Biochemist: The target is a putative acyl-CoA thioester hydrolase from the Terrabacteria group: MKETRTVHLVRPGDCNHYGSLFGGTAMAWMDEAAFVAATRHARAKVVTVHADAMDFRHPVPQGSIVELVASVKAVGRSSMRLEVEMWVEPLEREERTLACRAGFVMVAVGADGRPVPNQ

The starting nanobody, numbered sequentially along its chain, is: QVQLQESGGGLVQPGGSLRLSCAASGFRLEDYIMNWVRQAPEKGLEWVSAIISDDDDTYYKDSVKGRFTVSRDNAKNTLYLQMNSLKPEDAAQYYCAKEFNFRSGSAKYRGQGTQVTVSS

Structure prediction before any mutation:
């Protein structure tokens, strides 16, 4: 199974007043990674139809490198089940910590929003 | 044009049940992915449930699994959300929507909504 990786630097504008990445921004980054992985599989327009509750194990500080790793785990006719992991790496060390793992379901759709085969 | 009208909301005690309806016109529900979303005061839209047309597969937000059931009656072109074991945190304005964007938290082609109130 192919992995898709996306990378972000956590900037001040991504953080709350305590210097930690906003949960909404983190969710958007995980959905984006799932979207790219699902698009690469289906080569069609995709939409998210389900995302797991996301439990962030640790706050993600400003200045961290965040890597989202998305992979397709199962496929139906139009649907794709993905897993996305968020890995956090400080700038000054070569250490990665898993901050979140969540499942997504993406569906291939046509221009009018109707489900279409994902292959 | 796509038109959706939600109904069935009301006041219920914790542990109670409600069934929401979403009447659709201008398109066939059975041809599309349909979503239930909700909005509590001072919160953004929250995705609750979806039903996929081609497999009738259903999906639920983790906090409502086992309590809520989405279904569709194709003859009536109506979407339903059966809500059991209601909790105060389920209180919200409920909408059906043709599209929900998990990245932006926005919904496209939704109705006016129906209010669910759970008294504590």
């Amino acid at each position: 199974m192919k992995e898709t990786r996306t990378v972000h630097l956590v900037r001040p504008g991504d953080c709350n007043h305590y210097g930690s990445l906003f949960g909404g921004t983190a969710m958007a980054w995980m959905d984006e990674a799932a979207f790219v992985a699902a698009t690469r599989h289906a080569r069609a327009k995709v939409v998210t139809v389900h995302a797991d509750a996301m439990d962030f194990r640790h706050p993600v500080p400003q200045g961290s490198i965040v890597e989202l790793v998305a992979s397709v785990k199962a496929v139906g006719r139009s649907s794709m089940r993905l897993e996305v992991e968020m890995w956090v790496e400080p700038l000054e060390r070569e250490e990665r910590t898993l901050a979140c793992r969540a499942g997504f379901v993406m569906v291939a759709v046509g221009a009018d929003g109707r489900p279409v085969p994902n292959q | 044009q796509v038109q959706l009208q939600e109904s069935g909301g009301g006041l219920v005690q914790p542990g109670g049940s409600l069934r929401l309806s979403c009447a659709a016109s201008g398109f066939r529900l059975e041809d599309y992915i349909m979503n239930w979303v909700r909005q509590a005061p001072e919160k953004g839209l929250e995705w609750v449930s979806a039903i996929i047309s081609d497999d009738d597969d259903t999906y639920y937000k983790d906090s409502v699994k086992g309590r809520f059931t989405v279904s569709r009656d194709n003859a009536k072109n109506t979407l339903y959300l059966q809500m059991n074991s209601l909790k105060p945190e389920d209180a919200a304005q409920y909408y059906c929507a043709k599209e929900f964007n998990f990245r932006s938290g926005s919904a496209k082609y939704r109705g006016q909504g129906t209010q669910v109130t759970v008294s504590s």

Structural biologist: The structures and binding effects, however plausible, are all computed rather than measured.

Biochemist: So if I introduce Y32Q+K98N, does binding go down?

Structural biologist: No, predicted binding holds steady, and the starting design remains our template. In CDR1, the binder's Tyr32 rests against and hydrogen-bonds to target Arg114, while Gln32 bonds to the backbone of target Asp112 instead, perhaps an even trade. Binder position 98 has no lasting contact either way.

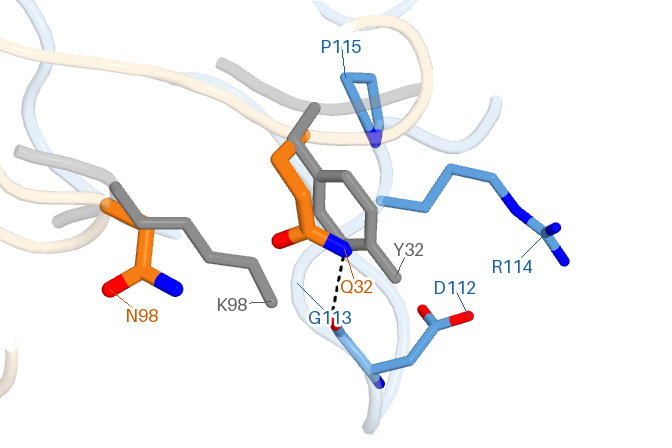
Y32Q+K98N near target Asp112 and Arg114, with old side chains gray, new ones orange and target residues blue. Dashes in these pictures mark polar contacts in a single prediction; only those that persist from model to model count as bonds in the text.

Biochemist: Does D31P+I33L give the target a stronger partner than the template?

Structural biologist: No, a far weaker one is predicted. The binder's Asp31 forms a salt bridge with target Arg114, and its Ile33 sits against target Val49 and Val107. The mutant cannot be placed reliably, so its contacts are unknown. Proline may distort CDR1, or leucine may fit the valines poorly.

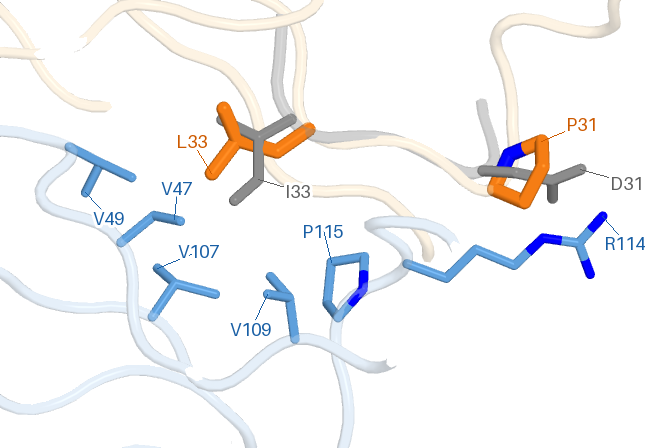
D31P+I33L with target Val49, Val107 and Arg114.

Biochemist: With Y32W+Y59E, would the binder hold on more firmly?

Structural biologist: Yes, more firmly in the model, and this becomes the template. Binder Trp32 still leans on target Arg114, without tyrosine's hydrogen bond. In CDR2, Tyr59 lies against target Val49, His50 and Val105; Glu59 keeps Val105 and adds a salt bridge to target Arg81. That charge pairing plausibly helps, though the edits come together and neighboring contacts also rearrange.

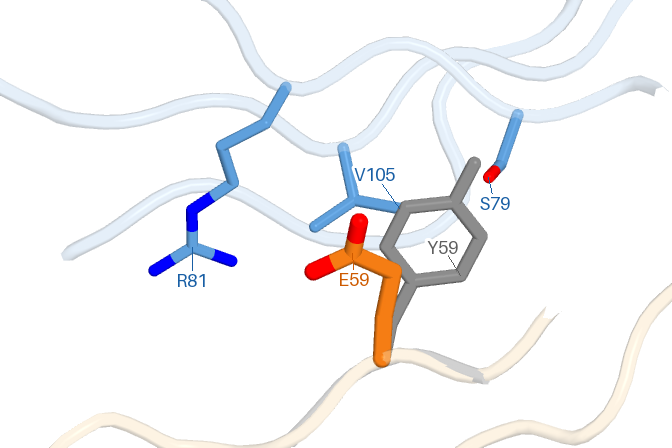
Y59E with target Ser79, Arg81 and Val105, the old binder laid onto the new pose.

Biochemist: Should I33W+D57S be avoided?

Structural biologist: Yes, predicted binding drops sharply. The binder's Asp57 hydrogen-bonds to the backbone of target Arg77, Ser78 and Ser79, and to the Ser79 side chain, whereas Ser57 only grazes Ser79. Binder Trp33 keeps target Val49 and Pro115 but exchanges Val107 for Val47 and Val109. Both the lost bonds and the added bulk could contribute.

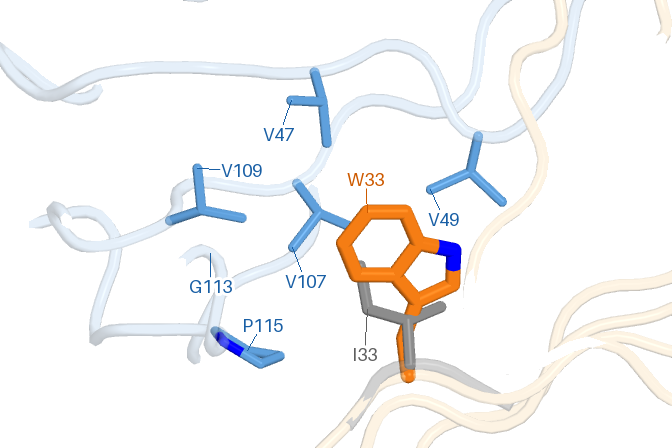
I33W among target Val47, Val49, Val107, Val109 and Pro115.

Biochemist: For the S53Y+R103I mutant, which way does binding move, if at all?

Structural biologist: Downward: predicted binding deteriorates. Binder Tyr53 settles against target Arg77, which serine only brushes. In CDR3, Ile103 keeps arginine's contact with target Met27 but cannot form its salt bridge to target Asp31. The binder's Trp32 also leaves target Arg114, so the losses may outweigh the new packing.

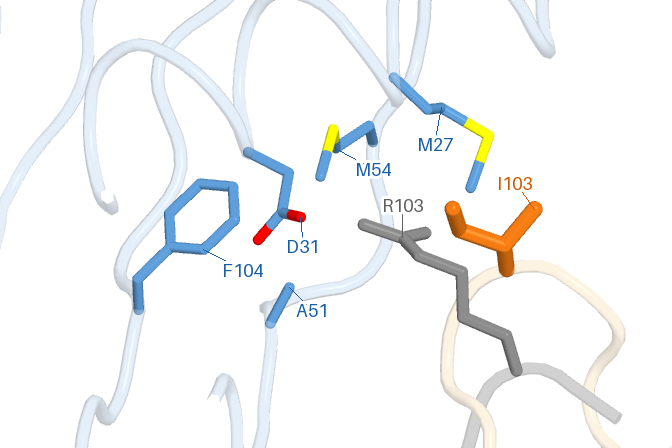
R103I with target Met27 and Asp31.

Biochemist: If I introduce I33P+I52V, does binding go down?

Structural biologist: Yes, it is predicted to fall steeply. The template's Ile33 and Ile52 both cover target Val107 and Pro115. No dependable pose emerges for the mutant, but shrinking both side chains could leave that hydrophobic patch poorly covered, and proline also restricts the backbone.

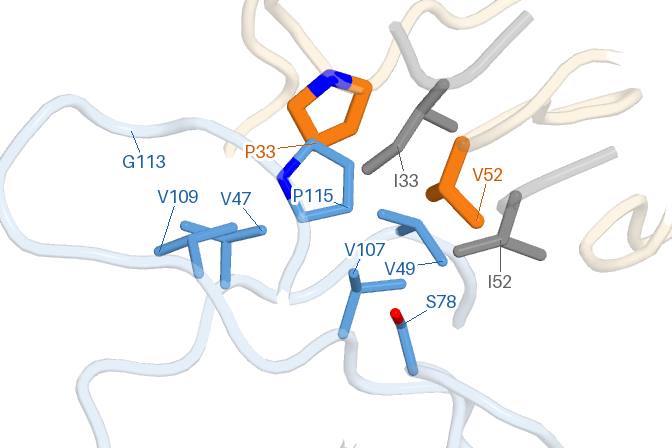
I33P+I52V with target Val49, Val107 and Pro115.

Biochemist: Does D57E+N101E make a stronger partner than the template?

Structural biologist: No, a much weaker one in the model. Binder Glu57 retains aspartate's hydrogen bonds to target Arg77 through Ser79, and binder position 101 has no stable contact before or after. These contacts don't explain the drop, although elsewhere the binder's Phe102 comes away from target Val49 and His50.

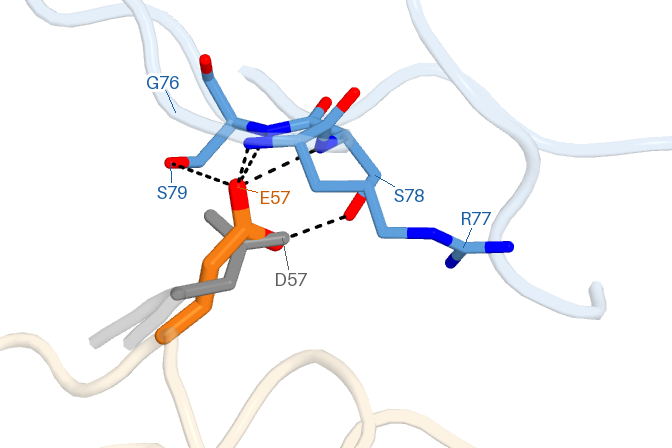
D57E beside target Gly76, Arg77, Ser78 and Ser79.

Biochemist: Would D55Q+F100W make the binder grip more firmly?

Structural biologist: Yes, a firmer grip is predicted, and both edits join the template. The binder's Phe100 has no steady hold on the target, but Trp100 lies against target Val49 and hydrogen-bonds to its backbone. Tryptophan has a ring NH donor that phenylalanine lacks, a likely reason for the gain. Binder position 55 has no lasting contact either way, though its effect cannot be separated.

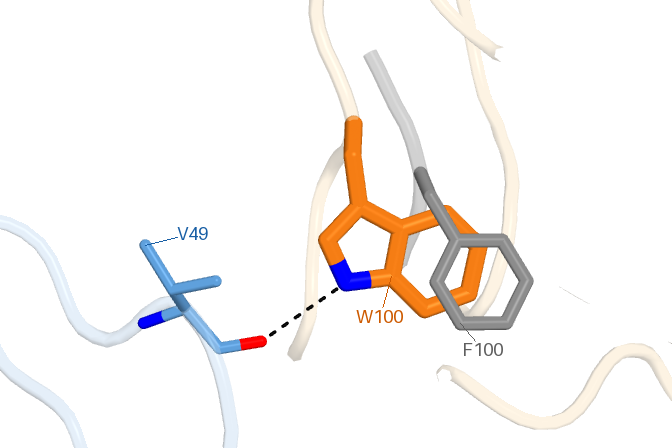
F100W beside target Val49.

Biochemist: Should N35I+Q55W be avoided?

Structural biologist: Yes, the computed loss is large. Binder position 35 only skims target Val49 as either residue, and position 55 still has no regular partner, so direct contacts explain little. The binder's Trp100 does lose its packing against target Val49, suggesting an indirect disturbance.

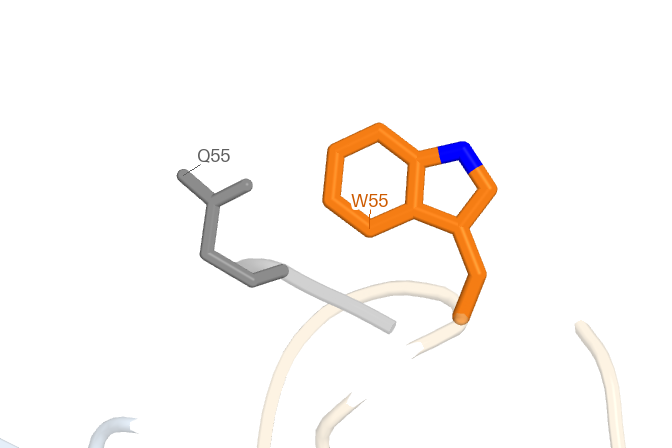
Q55W, the old binder laid onto the new pose, with no target residue close enough to draw.

Biochemist: For I33M+D57Q, what is the direction of any change?

Structural biologist: Downward: modelled binding weakens. Binder Met33 touches target Val49, giving up isoleucine's contacts with Val107 and Pro115. Binder Gln57 keeps most of aspartate's hydrogen bonds but loses the one to the target's Ser79 backbone, along with the negative charge. Either change could be responsible.

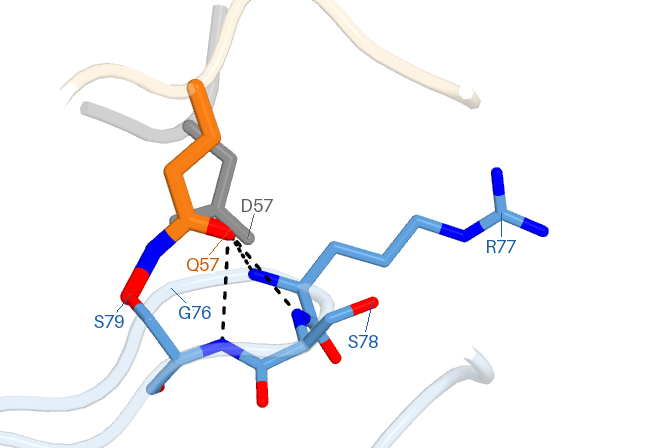
D57Q with target Gly76 through Ser79.

Biochemist: So if I introduce W32Y+D57E, does binding go down?

Structural biologist: Yes, it drops in the prediction. Binder Tyr32 keeps target Arg114 but lacks tryptophan's contact with Gly113. Binder Glu57 preserves the hydrogen bonds while leaving target Gly76. The binder's Trp100 and Phe102 also stop packing against target Val49, so part of the cost may lie in CDR3.

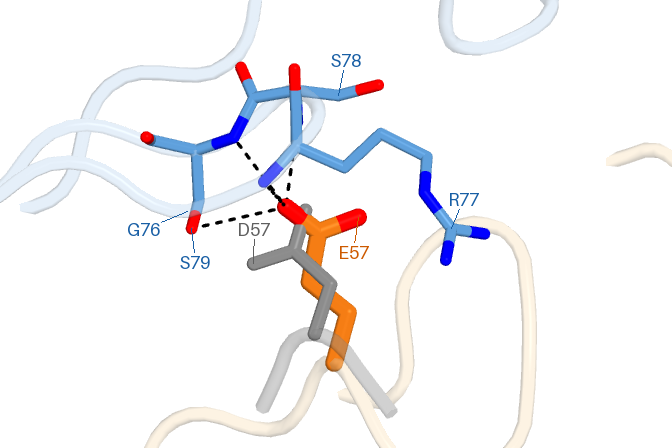
D57E against target Gly76 through Ser79.

Biochemist: Does E59W+F102N give the target a stronger partner?

Structural biologist: No, a weaker one is expected. Binder Trp59 spreads over target Ala74, Ser79, Arg81 and Val105 but forfeits glutamate's salt bridge to Arg81. Binder Asn102 keeps phenylalanine's contacts along target Thr48 to Ala51 and adds a hydrogen bond to the Ala51 backbone. The extra contacts may not repay the lost charge pair.

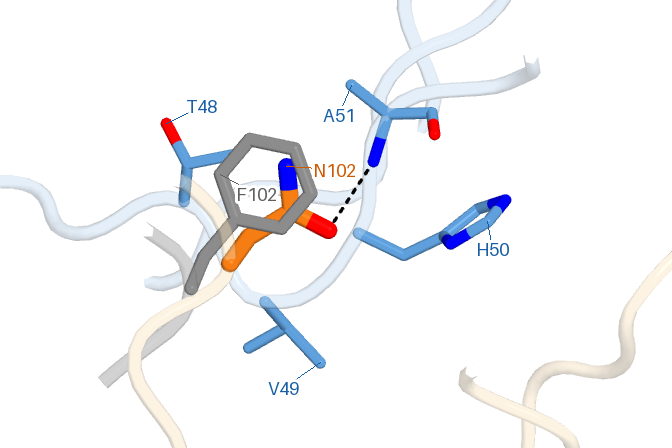
F102N along target Thr48, Val49, His50 and Ala51.

Biochemist: With F102I+R103Y, would the binder hold on more firmly?

Structural biologist: No, about as firmly as before in the model, so the template stays. Binder Ile102 covers the same target stretch as phenylalanine, Thr48 to Ala51, suggesting that a ring is dispensable there. Binder Tyr103 replaces the salt bridge to target Asp31 with hydrogen bonds to that residue and Thr48, which may compensate.

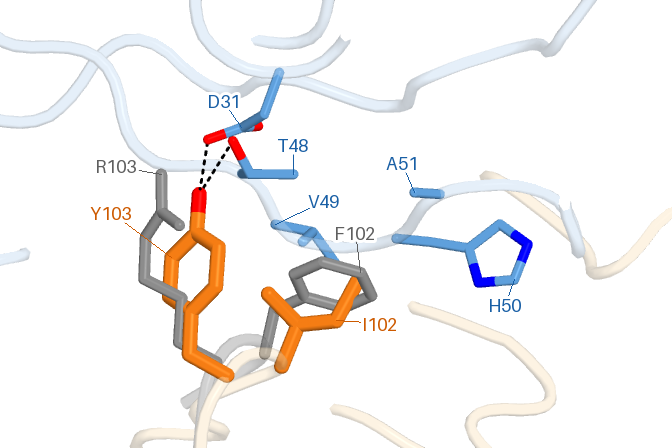
F102I+R103Y with target Asp31 and Thr48 through Ala51.

Biochemist: Should I52L+D57S be avoided?

Structural biologist: Yes, predicted binding falls a long way. Binder Leu52 meets target Val49 where isoleucine meets Val107, and binder Ser57 loses aspartate's whole network with target Gly76 through Ser79. The pose shifts, and the binder's Trp100 lets go of target Val49. These CDR2 positions may help orient the entire nanobody.

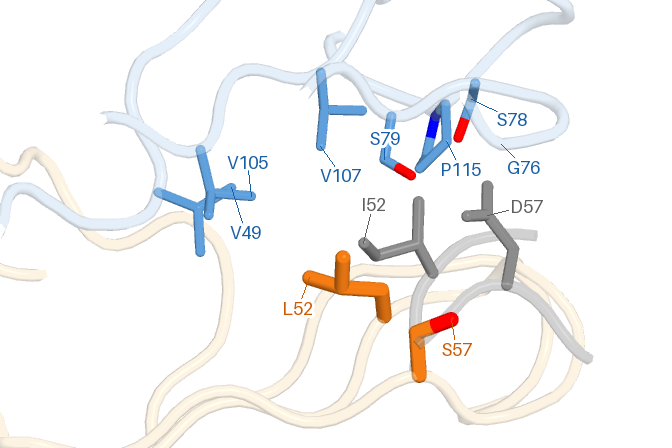
I52L+D57S with target Val49, Gly76, Ser78, Ser79 and Val107.

Biochemist: For S53G+F102N, which way does binding move, if at all?

Structural biologist: Upward: predicted binding improves, and this mutant becomes the template. Binder Asn102 again lies along target Thr48 to His50 and bonds to the Ala51 backbone, which phenylalanine's side chain cannot do. Binder Gly53 gives up serine's contact with target Arg77 and just brushes Pro115, but might let CDR2 relax. Since F102N also appears in a losing pair, neither edit earns sole credit.

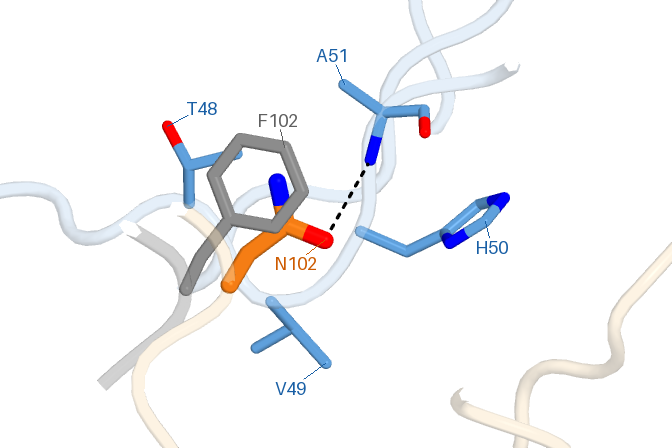
F102N beside target Thr48 through Ala51.

Biochemist: If I introduce W32H+R103K, does binding go down?

Structural biologist: No, it holds steady in the model, and the template is unchanged. Binder His32 only grazes target Arg114 and Pro115, where tryptophan rests on Gly113 and Arg114. Binder Lys103 loses the salt bridge to target Asp31. Those contacts seem negotiable, though the binder's own Asp31 may compensate by settling against target Arg114.

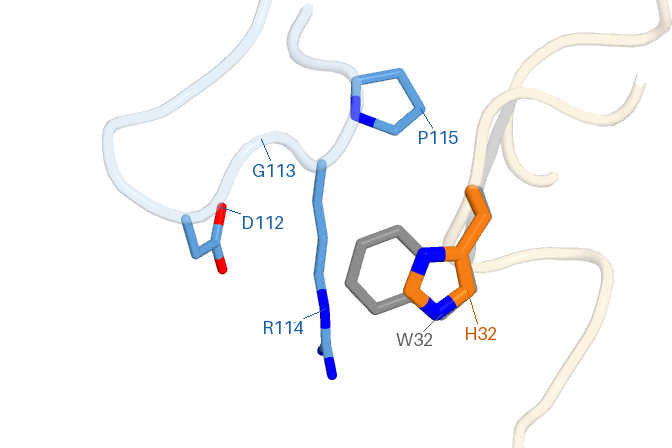
W32H near target Gly113, Arg114 and Pro115.

Biochemist: Does G53S+E59D make a stronger partner than the template?

Structural biologist: No, a far weaker one is computed. Binder Asp59 keeps the salt bridge to target Arg81 and the Val105 contact, but loses glutamate's packing against Ser79 and Arg81. The restored binder Ser53 hardly reaches target Arg77 and Ser78. The shorter acid may fit less well, or losing glycine may strain the loop.

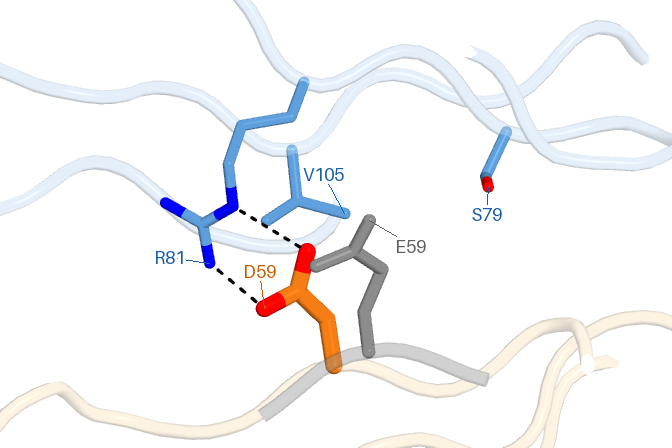
E59D with target Ser79, Arg81 and Val105.

Biochemist: Would W32N+D57Y make the binder grip more firmly?

Structural biologist: No, far less firmly, by the prediction. The mutant has no trustworthy pose to inspect. Tyrosine is probably too bulky to reproduce the bonds from binder Asp57 to target Arg77 through Ser79, and asparagine offers target Gly113 and Arg114 less surface than binder Trp32 does.

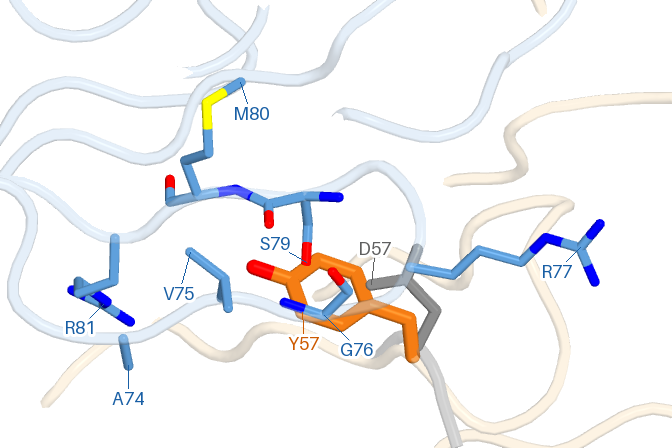
D57Y near target Gly76, Arg77 and Ser79, the mutant laid onto the template's pose.

Biochemist: Should D56G+D57E be avoided?

Structural biologist: Not necessarily; it is predicted to be neutral, and the template stays. Binder Glu57 keeps the hydrogen bonds to target Arg77 through Ser79 but leaves Gly76, while binder position 56 has no steady contact either way. A neighboring glycine may help accommodate the longer acid, though the template also differs from those of the earlier D57E mutants.

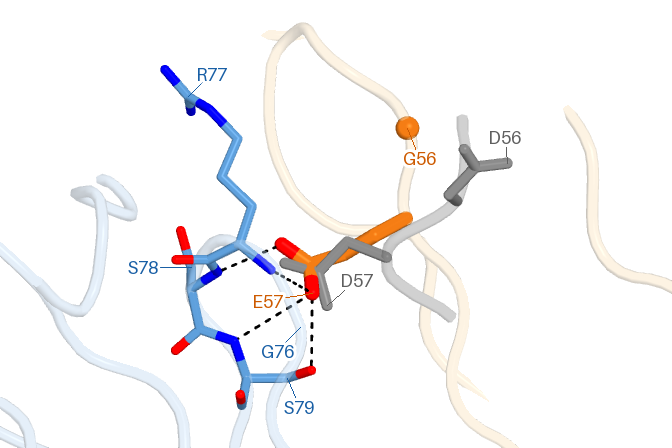
D56G+D57E with target Gly76 through Ser79.

Biochemist: Which design comes out best overall?

Structural biologist: The one carrying Y32W+S53G+D55Q+Y59E+F100W+F102N. It has a confidently modelled interface and is predicted to bind far better than the start: QVQLQESGGGLVQPGGSLRLSCAASGFRLEDWIMNWVRQAPEKGLEWVSAIIGDQDDTEYKDSVKGRFTVSRDNAKNTLYLQMNSLKPEDAAQYYCAKEWNNRSGSAKYRGQGTQVTVSS

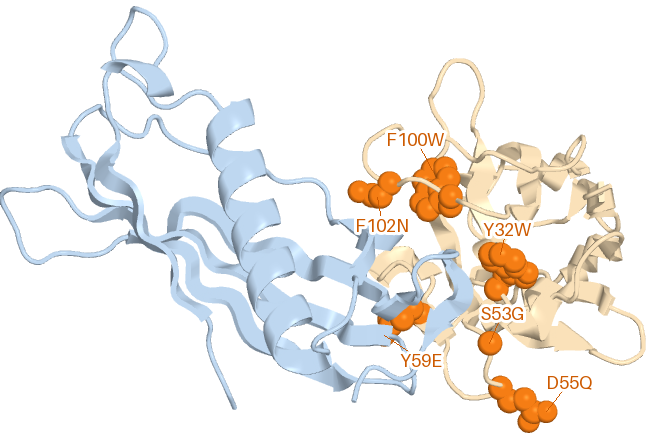
The whole final complex, target pale blue and binder pale orange, with side chains that differ from the start as orange spheres.

Biochemist: What does this target want from a binder?

Structural biologist: The predictions favor acidic CDR2 side chains of the right length. The binder's Asp57 bonds to the backbone of target Arg77 through Ser79, its Asp54 pairs with target Arg77, and its Glu59 both pairs with and lies against target Arg81. They also favor isoleucines at binder positions 33 and 52, over target Val107 and Pro115, with glycine at binder position 53.

Along the target strand from Thr48 to Ala51, they favor side chains that both pack and hydrogen-bond to the backbone, as the binder's Trp100 and Asn102 do. Binder positions 32 and 103 appear more forgiving.

Because the edits come in pairs, these individual preferences are inferences. Still, predicted binding falls in every mutant that replaces binder Ile33 or Ile52, removes the charge at position 57, or swaps Glu59 for a shorter acid or a bulky aromatic, so those are the changes to avoid.